# Antibody Fv variants against YwzG

The target was the putative bacterial DNA-binding protein YwzG.

Target sequence: MKIENTKAQMRKGILEYCILSVIEKGDAYASDIIEALKRNKMLVVEGTLYPLLTRLKNADLLTYRWEESSSGPPRKYYALTEKGEGFKEELATTWKELYIAVNSITKTTEL

Starting Fv, numbered sequentially along each chain: VH: QITLKESGPTLVKPTQTLTLTCTVSGFSLTSRNVHWIRQPPGKALEWLGVIFVTGDKSYNAAFMSRLTITKDNSKNQVVLTMNNMDPVDTATYYCARQGDGYRALAYWGQGTLVTVSS VL: DIQMTQSPSSLSASVGDRVTITCKASQDVSNFLAWYQQKPGKAPKLLIYDASNRATGVPDRFSGSGYGTDFTFTISSLQPEDIATYFCQQQYSRPWTFGQGTKLEIK

Folding the sequences together gives this model.
């Protein structure tokens, strides 16, 4: 069993929550999202990020507009939909519950 | 035409529970978030909380221990419940909706003044 | 909580004057900043969203600018019907918070 596969699976469920939270704060180009995640030690490459953004957009959790660029073709600028705001809040609640449950289990088993 | 209208008691005694209903028209609660805001007489507006299209809620921490927001999508109703009312909770209570494609509150109910006194 | 501080608290001006109100956020709110007008006994009316965009039906004498922490609201030529209290509000982080208001009077 490879440890990197296990680490990736542990992060899988929270990556969408992190991405939606970054977009909610106005970090809205894919490059901004990658950099925000990197600053917080959550490394995500474009090959992983773009399919996820497409899935979230197709689920009506995100929308985008084209933004003019001074140095190249227009880029997608992502924003949460109102459905996306609610979904992000659901994930925040779920994360809190999971964090509490995991800490209780891993600490209480020492008794 | 998009409308929101608050209804409920205008006088509540200290320690009692306030229940206000926001009835909406011209949009579906399955497509738009609804917010509650209050304004004490002569004072700034205070954001109380939001109920999202998904049914999840987010509350201002200052009120969170005694505040509940619920909704019934089929009745076009959003309900605010606030326990343990105090004279400092005297205010005009509004429900409001975000505009299309932005967060700012474009649609407001007329508001209902709730007075808390013995 | 992000605190919103308006200046001035009250303002008296003549019809036709240019009026400027400022709003400072205690931390960065990006462009998630709105301006509302409120007349006595009425609900707030949205004038400006996302710092600089006029809401539907709002006259073009009303404008907003700014980004981050410092925001400005301007009435280019004051009209008699503009007597009201004006509020800023941030929607960057919950709880969404309002400025204390600026009461505008006509001389």
């Amino acid at each position: 069993m490879k440890i990197e596969n296990t680490k990736a699976q542990m992060r899988k469920g929270i990556l969408e929550y992190c991405i939606l939270s970054v977009i909610e704060k106005g970090d809205a180009y894919a490059s901004d999202i990658i950099e925000a995640l990197k600053r917080n030690k959550m490394l995500v490459v474009e090959g992983t990020l773009y399919p996820l953004l497409t899935r979230l957009k197709n689920a009506d959790l995100l929308t985008y507009r084209w933004e003019e660029s001074s140095s190249g073709p227009p880029r997608k600028y992502y924003a949460l939909t109102e459905k996306g705001e609610g979904f992000k809040e659901e994930l925040a609640t779920t994360w809190k519950e999971l964090y509490i449950a995991v800490n209780s289990i891993t600490k209480t088993t020492e008794l | 035409q998009i409308t929101l209208k608050e209804s409920g008691p205008t006088l509540v005694k200290p320690t009692q529970t306030l229940t206000l209903t926001c009835t909406v028209s011209g949009f579906s609660l399955t497509s738009r978030n609804v917010h509650w805001i209050r304004q004490p007489p002569g004072k700034a507006l205070e954001w109380l909380g939001v109920i999202f299209v998904t049914g999840d809620k987010s509350y201002n921490a200052a009120f969170m221990s005694r505040l509940t927001i619920t909704k019934d999508n089929s009745k076009n109703q959003v309900v605010l419940t606030m326990n343990n009312m105090d004279p400092v909770d005297t205010a005009t209570y509004y429900c409001a909706r975000q505009g299309d494609g932005y967060r700012a509150l474009a649609y407001w109910g007329q508001g209902t003044l709730v007075t808390v006194s013995s | 909580d992000i605190q919103m501080t308006q200046s001035p608290s009250s303002l008296s001006a003549s019809v036709g004057d240019r009026v400027t109100i400022t709003c400072k956020a205690s931390q960065d709110v990006s462009n998630f900043l709105a301006w509302y007008q409120q007349k006595p006994g009425k609900a707030p009316k949205l004038l400006i969203y996302d710092a600089s965009n006029r809401a539907t039906g709002v006259p073009d004498r009303f404008s907003g600018s700014g980004y981050g922490t410092d925001f400005t609201f301007t009435i280019s030529s004051l009209q008699p019907e503009d007597i009201a209290t004006y509020f800023c509000q941030q929607q960057y982080s919950r709880p969404w918070t309002f400025g204390q208001g600026t009461k505008l009077e006509i001389k």

All structures and binding effects were computed rather than measured, and may be mistaken.

## Trial 1: heavy-chain R32H

The R32H variant was predicted to be a better binder than the starting design and replaced it as the reference. Heavy-chain Arg32 had formed a salt bridge with target Glu82, whereas histidine both hydrogen-bonded to that residue and packed against it. Heavy-chain Gln98 also gained a hydrogen bond to target Glu85. Close fit apparently mattered more here than charge pairing.

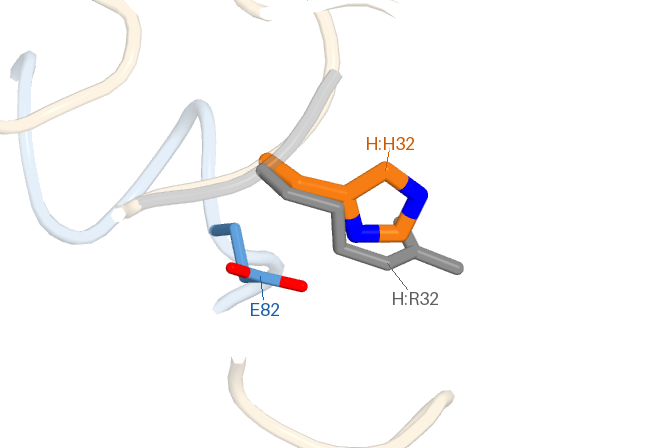
Heavy-chain R32H beside target Glu82, with the old side chain gray, the new one orange and the target blue. Only one of the repeated predictions is pictured each time, with dashes for its possible hydrogen bonds; some don't hold up in repeat predictions, and the text doesn't count them.

## Trial 2: heavy-chain S31D/D56P and light-chain S30N

With these changes, predicted binding was tighter, and the variant became the reference. Heavy-chain Pro56 kept the packing against target Glu89 and Glu90, giving up a backbone hydrogen bond but removing a negative charge beside them. Heavy-chain Asp31 and light-chain Asn30 only grazed the target, and heavy-chain Thr54 lost its packing against target Gly86. Relief of repulsion was a plausible cause, although D56P was not tested alone.

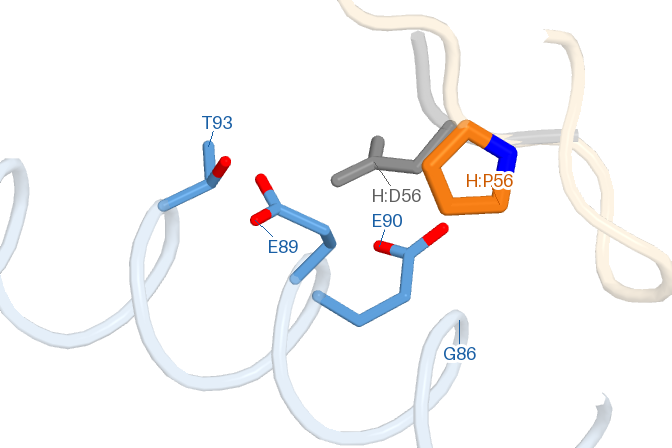
Heavy-chain D56P with target Gly86, Glu89, Glu90 and Thr93.

## Trial 3: heavy-chain H32R/N33V/V53W

The binder bearing H32R/N33V/V53W was expected to hold the target far less well than the reference. All three original residues had contacted target Glu82, and heavy-chain Asn33 had also hydrogen-bonded to target Glu85. Valine cannot form that bond and tryptophan may have crowded the site, but the variant could not be placed reliably, leaving the cause uncertain.

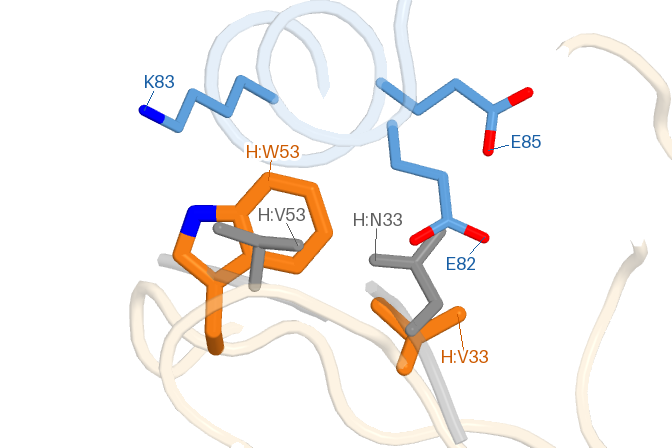
Heavy-chain N33V/V53W with target Glu82, Lys83 and Glu85.

## Trial 4: heavy-chain D31R/T54S/Q98R

The D31R/T54S/Q98R variant was predicted to bind worse than the reference. Yet heavy-chain Arg31 and Arg98 formed salt bridges with target Asp60 and Glu85, respectively, and heavy-chain Ser54 hydrogen-bonded to target Glu90. These added contacts did not explain the decline.

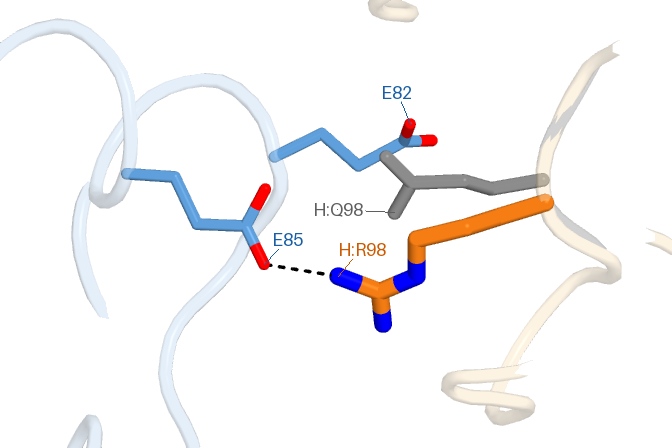
Heavy-chain Q98R with target Glu82 and Glu85.

## Trial 5: heavy-chain N33K

The N33K variant was modelled as a far worse binder than the reference. Heavy-chain Asn33 had packed against target Glu82, bonded to it through the backbone and hydrogen-bonded to target Glu85. Lysine formed salt bridges with both instead, while heavy-chain His32 and Gln98 lost their hold on Glu82. The longer side chain probably disrupted a closely fitted network.

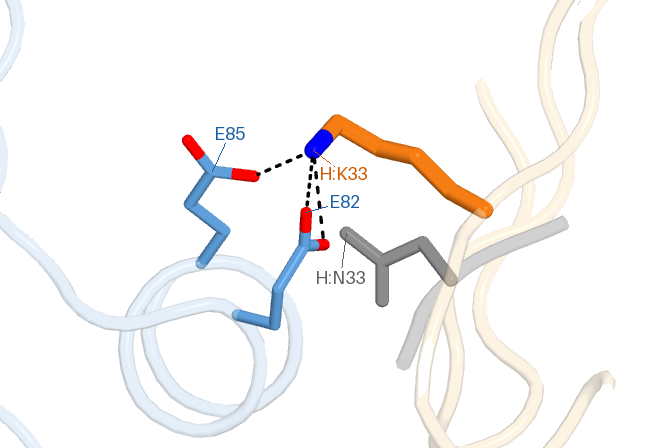
Heavy-chain N33K with target Glu82 and Glu85.

## Trial 6: heavy-chain P56H and light-chain N30W/R94H

With these changes, computed binding was much looser than for the reference. They removed the light-chain arginine that paired with target Glu89, replaced the heavy-chain proline resting on target Glu89 and Glu90, and added bulk near target Lys25 and Gly26. No dependable structure emerged to show which mattered most.

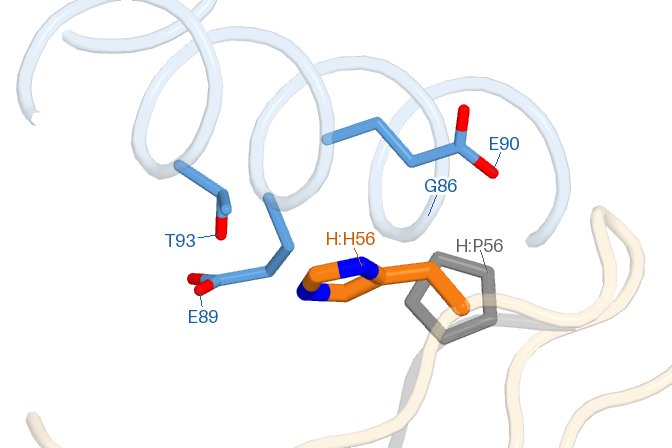
Heavy-chain P56H with target Gly86, Glu89, Glu90 and Thr93.

## Trial 7: heavy-chain N33R/P56H and light-chain Y92E

The binder bearing these changes was predicted to hold the target far more weakly than the reference. Its placement was too uncertain to assign contacts. Arginine may have disturbed the hydrogen bonds made by heavy-chain Asn33, and Y92E removed the ring that had lain against target Lys25, but no single change could be blamed.

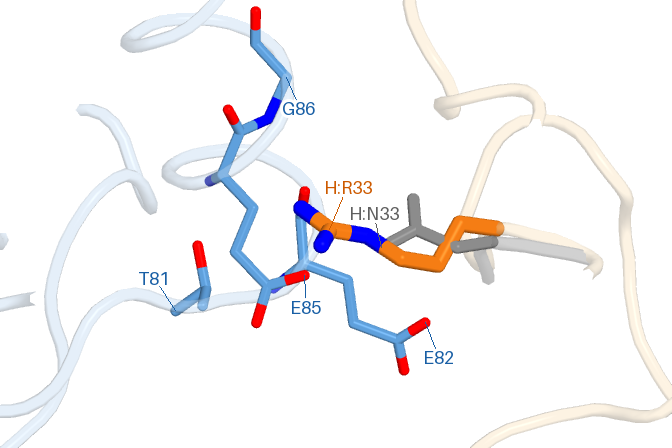
Heavy-chain N33R, overlaid on the reference pose, with target Thr81, Glu82, Glu85 and Gly86.

## Trial 8: heavy-chain P56A and light-chain F32Y/R94T

This variant was expected to bind far worse than the reference. Heavy-chain Ala56 kept the proline's packing and added a backbone hydrogen bond with target Glu90, while light-chain Tyr32 bonded to the backbone of target Glu24. Light-chain Thr94, however, made no lasting contact. Loss of the salt bridge to target Glu89 may have outweighed the gains.

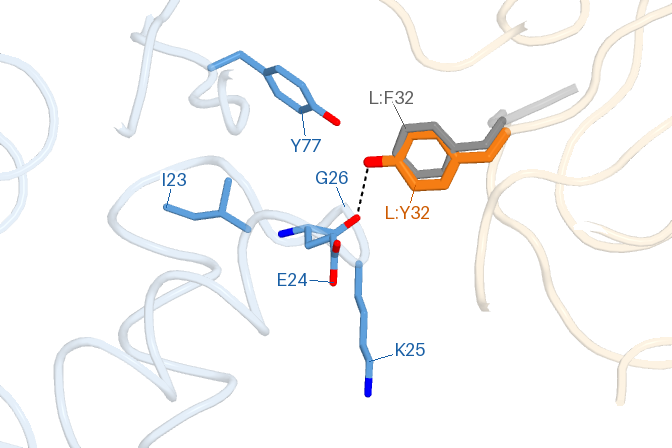
Light-chain F32Y with target Ile23, Glu24, Lys25, Gly26 and Tyr77.

## Trial 9: heavy-chain H32Y

The H32Y variant was a worse predicted binder than the reference. Tyrosine still lay against target Glu82 but lacked the histidine's hydrogen bond. Together with the arginine comparison, this suggested that the position benefited from packing and hydrogen bonding at once.

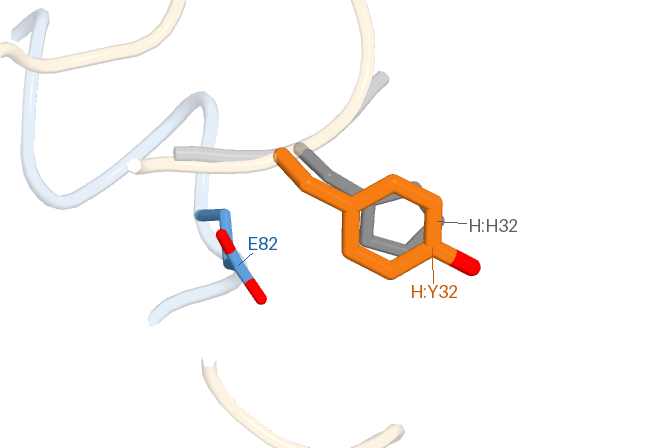
Heavy-chain H32Y with target Glu82.

## Trial 10: heavy-chain N33Q/R103H and light-chain F32Y

With these changes, modelled binding was far looser than for the reference. Heavy-chain Gln33 kept the asparagine's contacts, and light-chain Tyr32 hydrogen-bonded to the target backbone at Glu24 and Gly26. Heavy-chain His103 bonded to target Glu85, whereas arginine had reached the Glu24 backbone. Losing that link or accommodating the longer glutamine may have been costly, but the contacts did not clearly explain so large a drop.

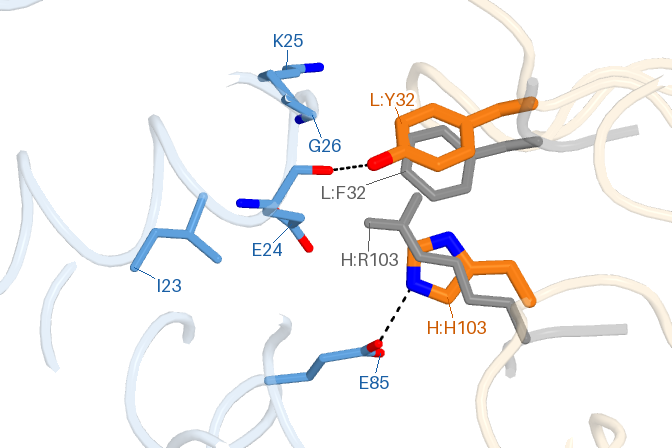
Light-chain F32Y and heavy-chain R103H with target Ile23, Glu24, Lys25, Gly26 and Glu85.

## Trial 11: heavy-chain R103P

The binder bearing R103P was predicted to hold the target far less well than the reference. The hydrogen bond to the backbone of target Glu24 disappeared, proline made no stable contact, and the Fv shifted on the target. Proline lacks arginine's reach and restricts the backbone, so it may also have reshaped the CDR-H3 loop.

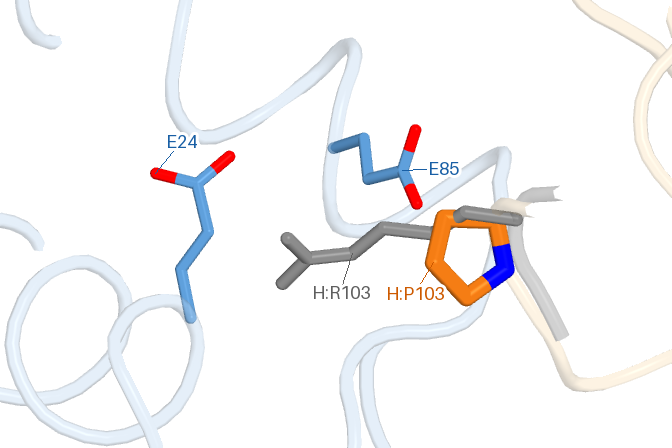
Heavy-chain R103P with target Glu24 and Glu85.

## Trial 12: heavy-chain H32R/F52L/P56S

The H32R/F52L/P56S variant was computed to bind far worse than the reference. Heavy-chain Phe52 had spanned target Glu85, Gly86 and Glu89, but leucine no longer reached Glu85. Heavy-chain Ser56 traded packing for a hydrogen bond to target Glu90, and H32R reversed the favorable change of trial 1. Reduced packing at all three positions probably contributed.

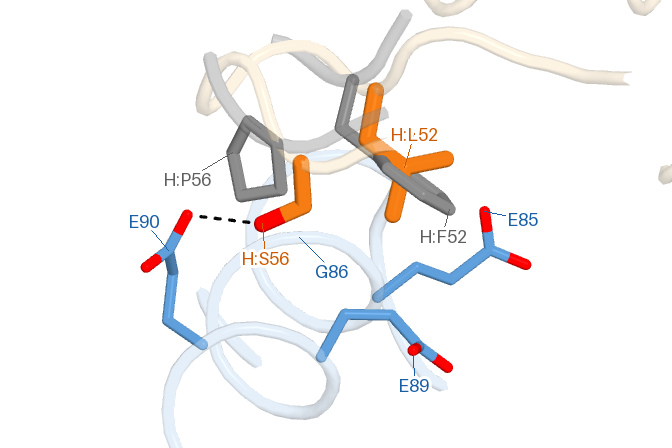
Heavy-chain F52L/P56S with target Glu85, Gly86, Glu89 and Glu90.

## Trial 13: light-chain R94N

The R94N variant was predicted to be a worse binder than the reference. Light-chain Arg94 had formed a salt bridge with target Glu89 while lying near the like-charged target Lys88, whereas asparagine made no persistent contact. This isolated change suggested that the attraction outweighed the repulsion.

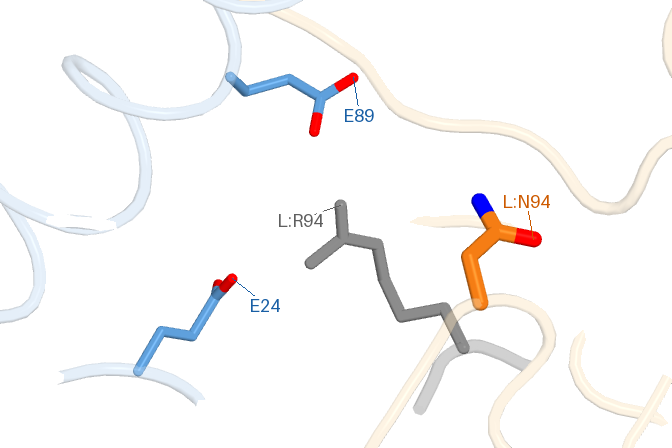
Light-chain R94N with target Glu24 and Glu89.

## Trial 14: heavy-chain Q98R

With Q98R alone, predicted binding was looser than for the reference. Arginine kept the packing against target Glu82 and added a salt bridge to target Glu85, while light-chain Phe32 and Tyr92 gained contacts with target Lys25. As in trial 4, the contacts did not account for the result. Confining a large charged side chain may have cost more than it returned.

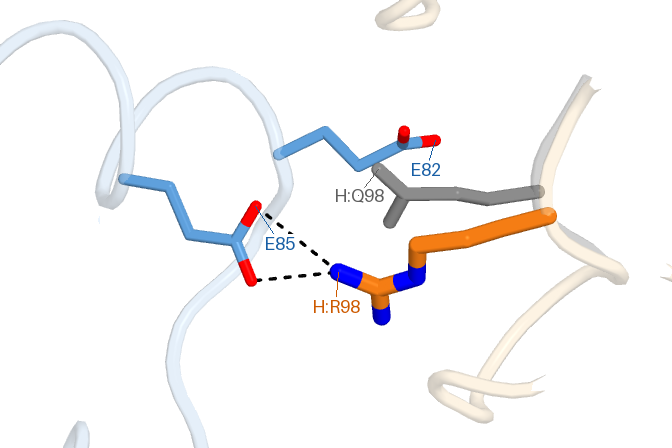
Heavy-chain Q98R with target Glu82 and Glu85.

## Trial 15: heavy-chain T54S

The binder bearing T54S was expected to hold the target about as well as the reference, which was retained. Threonine had only brushed target Gly86, Phe87 and Glu90, whereas serine hydrogen-bonded to Glu90. That bond apparently added little, perhaps because water competed for the same groups.

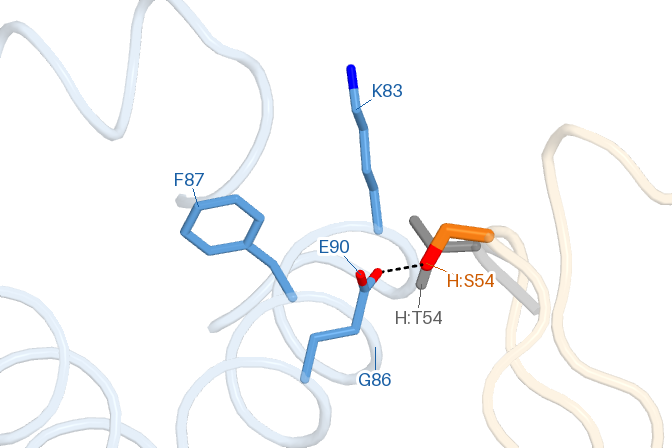
Heavy-chain T54S with target Lys83, Gly86, Phe87 and Glu90.

## Trial 16: heavy-chain D31Y/F52N/G99R

The D31Y/F52N/G99R variant was predicted to bind far worse than the reference. Heavy-chain Asn52 touched only target Gly86, losing the ring's contacts with target Glu85 and Glu89, while heavy-chain Tyr31 and Arg99 made little or no contact. Light-chain Arg94 lost its salt bridge, and heavy-chain Asp100 approached the like-charged target Glu82. Lost packing and poorer charge pairing probably both contributed.

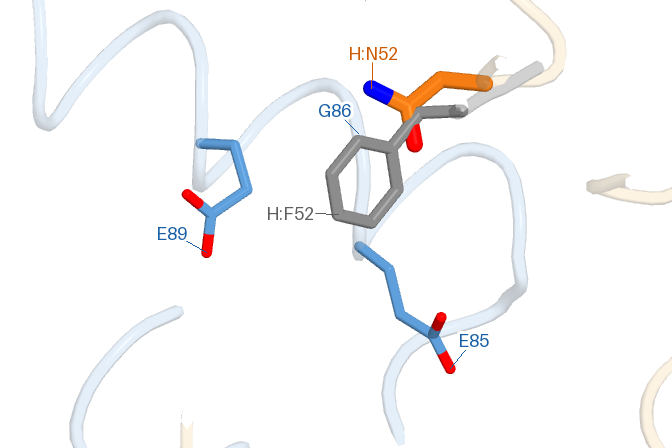
Heavy-chain F52N with target Glu85, Gly86 and Glu89.

## Final design: heavy-chain S31D/R32H/D56P and light-chain S30N

The trial 2 variant was the best overall. It was predicted to bind far better than the starting design, with moderate confidence in the modelled interface.

Final sequence: VH: QITLKESGPTLVKPTQTLTLTCTVSGFSLTDHNVHWIRQPPGKALEWLGVIFVTGPKSYNAAFMSRLTITKDNSKNQVVLTMNNMDPVDTATYYCARQGDGYRALAYWGQGTLVTVSS VL: DIQMTQSPSSLSASVGDRVTITCKASQDVNNFLAWYQQKPGKAPKLLIYDASNRATGVPDRFSGSGYGTDFTFTISSLQPEDIATYFCQQQYSRPWTFGQGTKLEIK

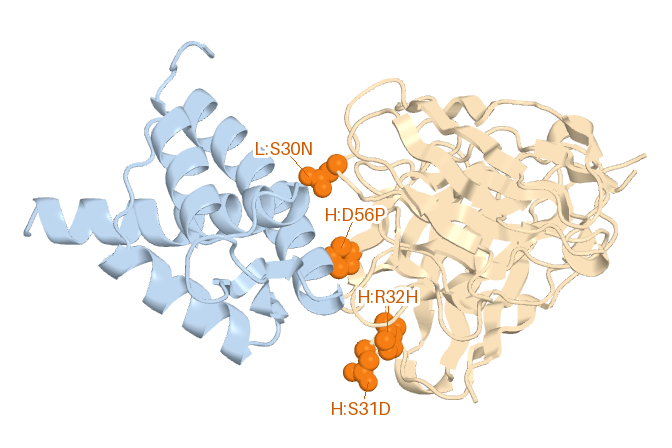
The final complex, with the target pale blue, the binder pale orange and side chains differing from the start as orange spheres.

The predictions favored close fit along the target's acidic helix from Glu82 to Glu90. Around target Glu82 and Glu85, this meant compact hydrogen-bonding residues, heavy-chain His32 and Asn33, supported by packing from heavy-chain Val53 and neutral Gln98. Further along, they favored an aromatic ring at heavy-chain position 52 over target Gly86 and an uncharged proline at heavy-chain position 56, although both preferences rested on combined changes.

Arginine was favored at heavy-chain position 103, reaching the backbone of target Glu24, and at light-chain position 94, pairing with target Glu89. The rings of light-chain Tyr92 and Phe32 covered target Lys25 and Gly26 but were never changed alone. Heavy-chain position 54 accepted threonine or serine.

The predictions disfavored replacing either arginine, giving up packing along the helix, or placing long basic side chains at heavy-chain positions 33 and 98, where new salt bridges accompanied weaker computed binding despite the acidic surface.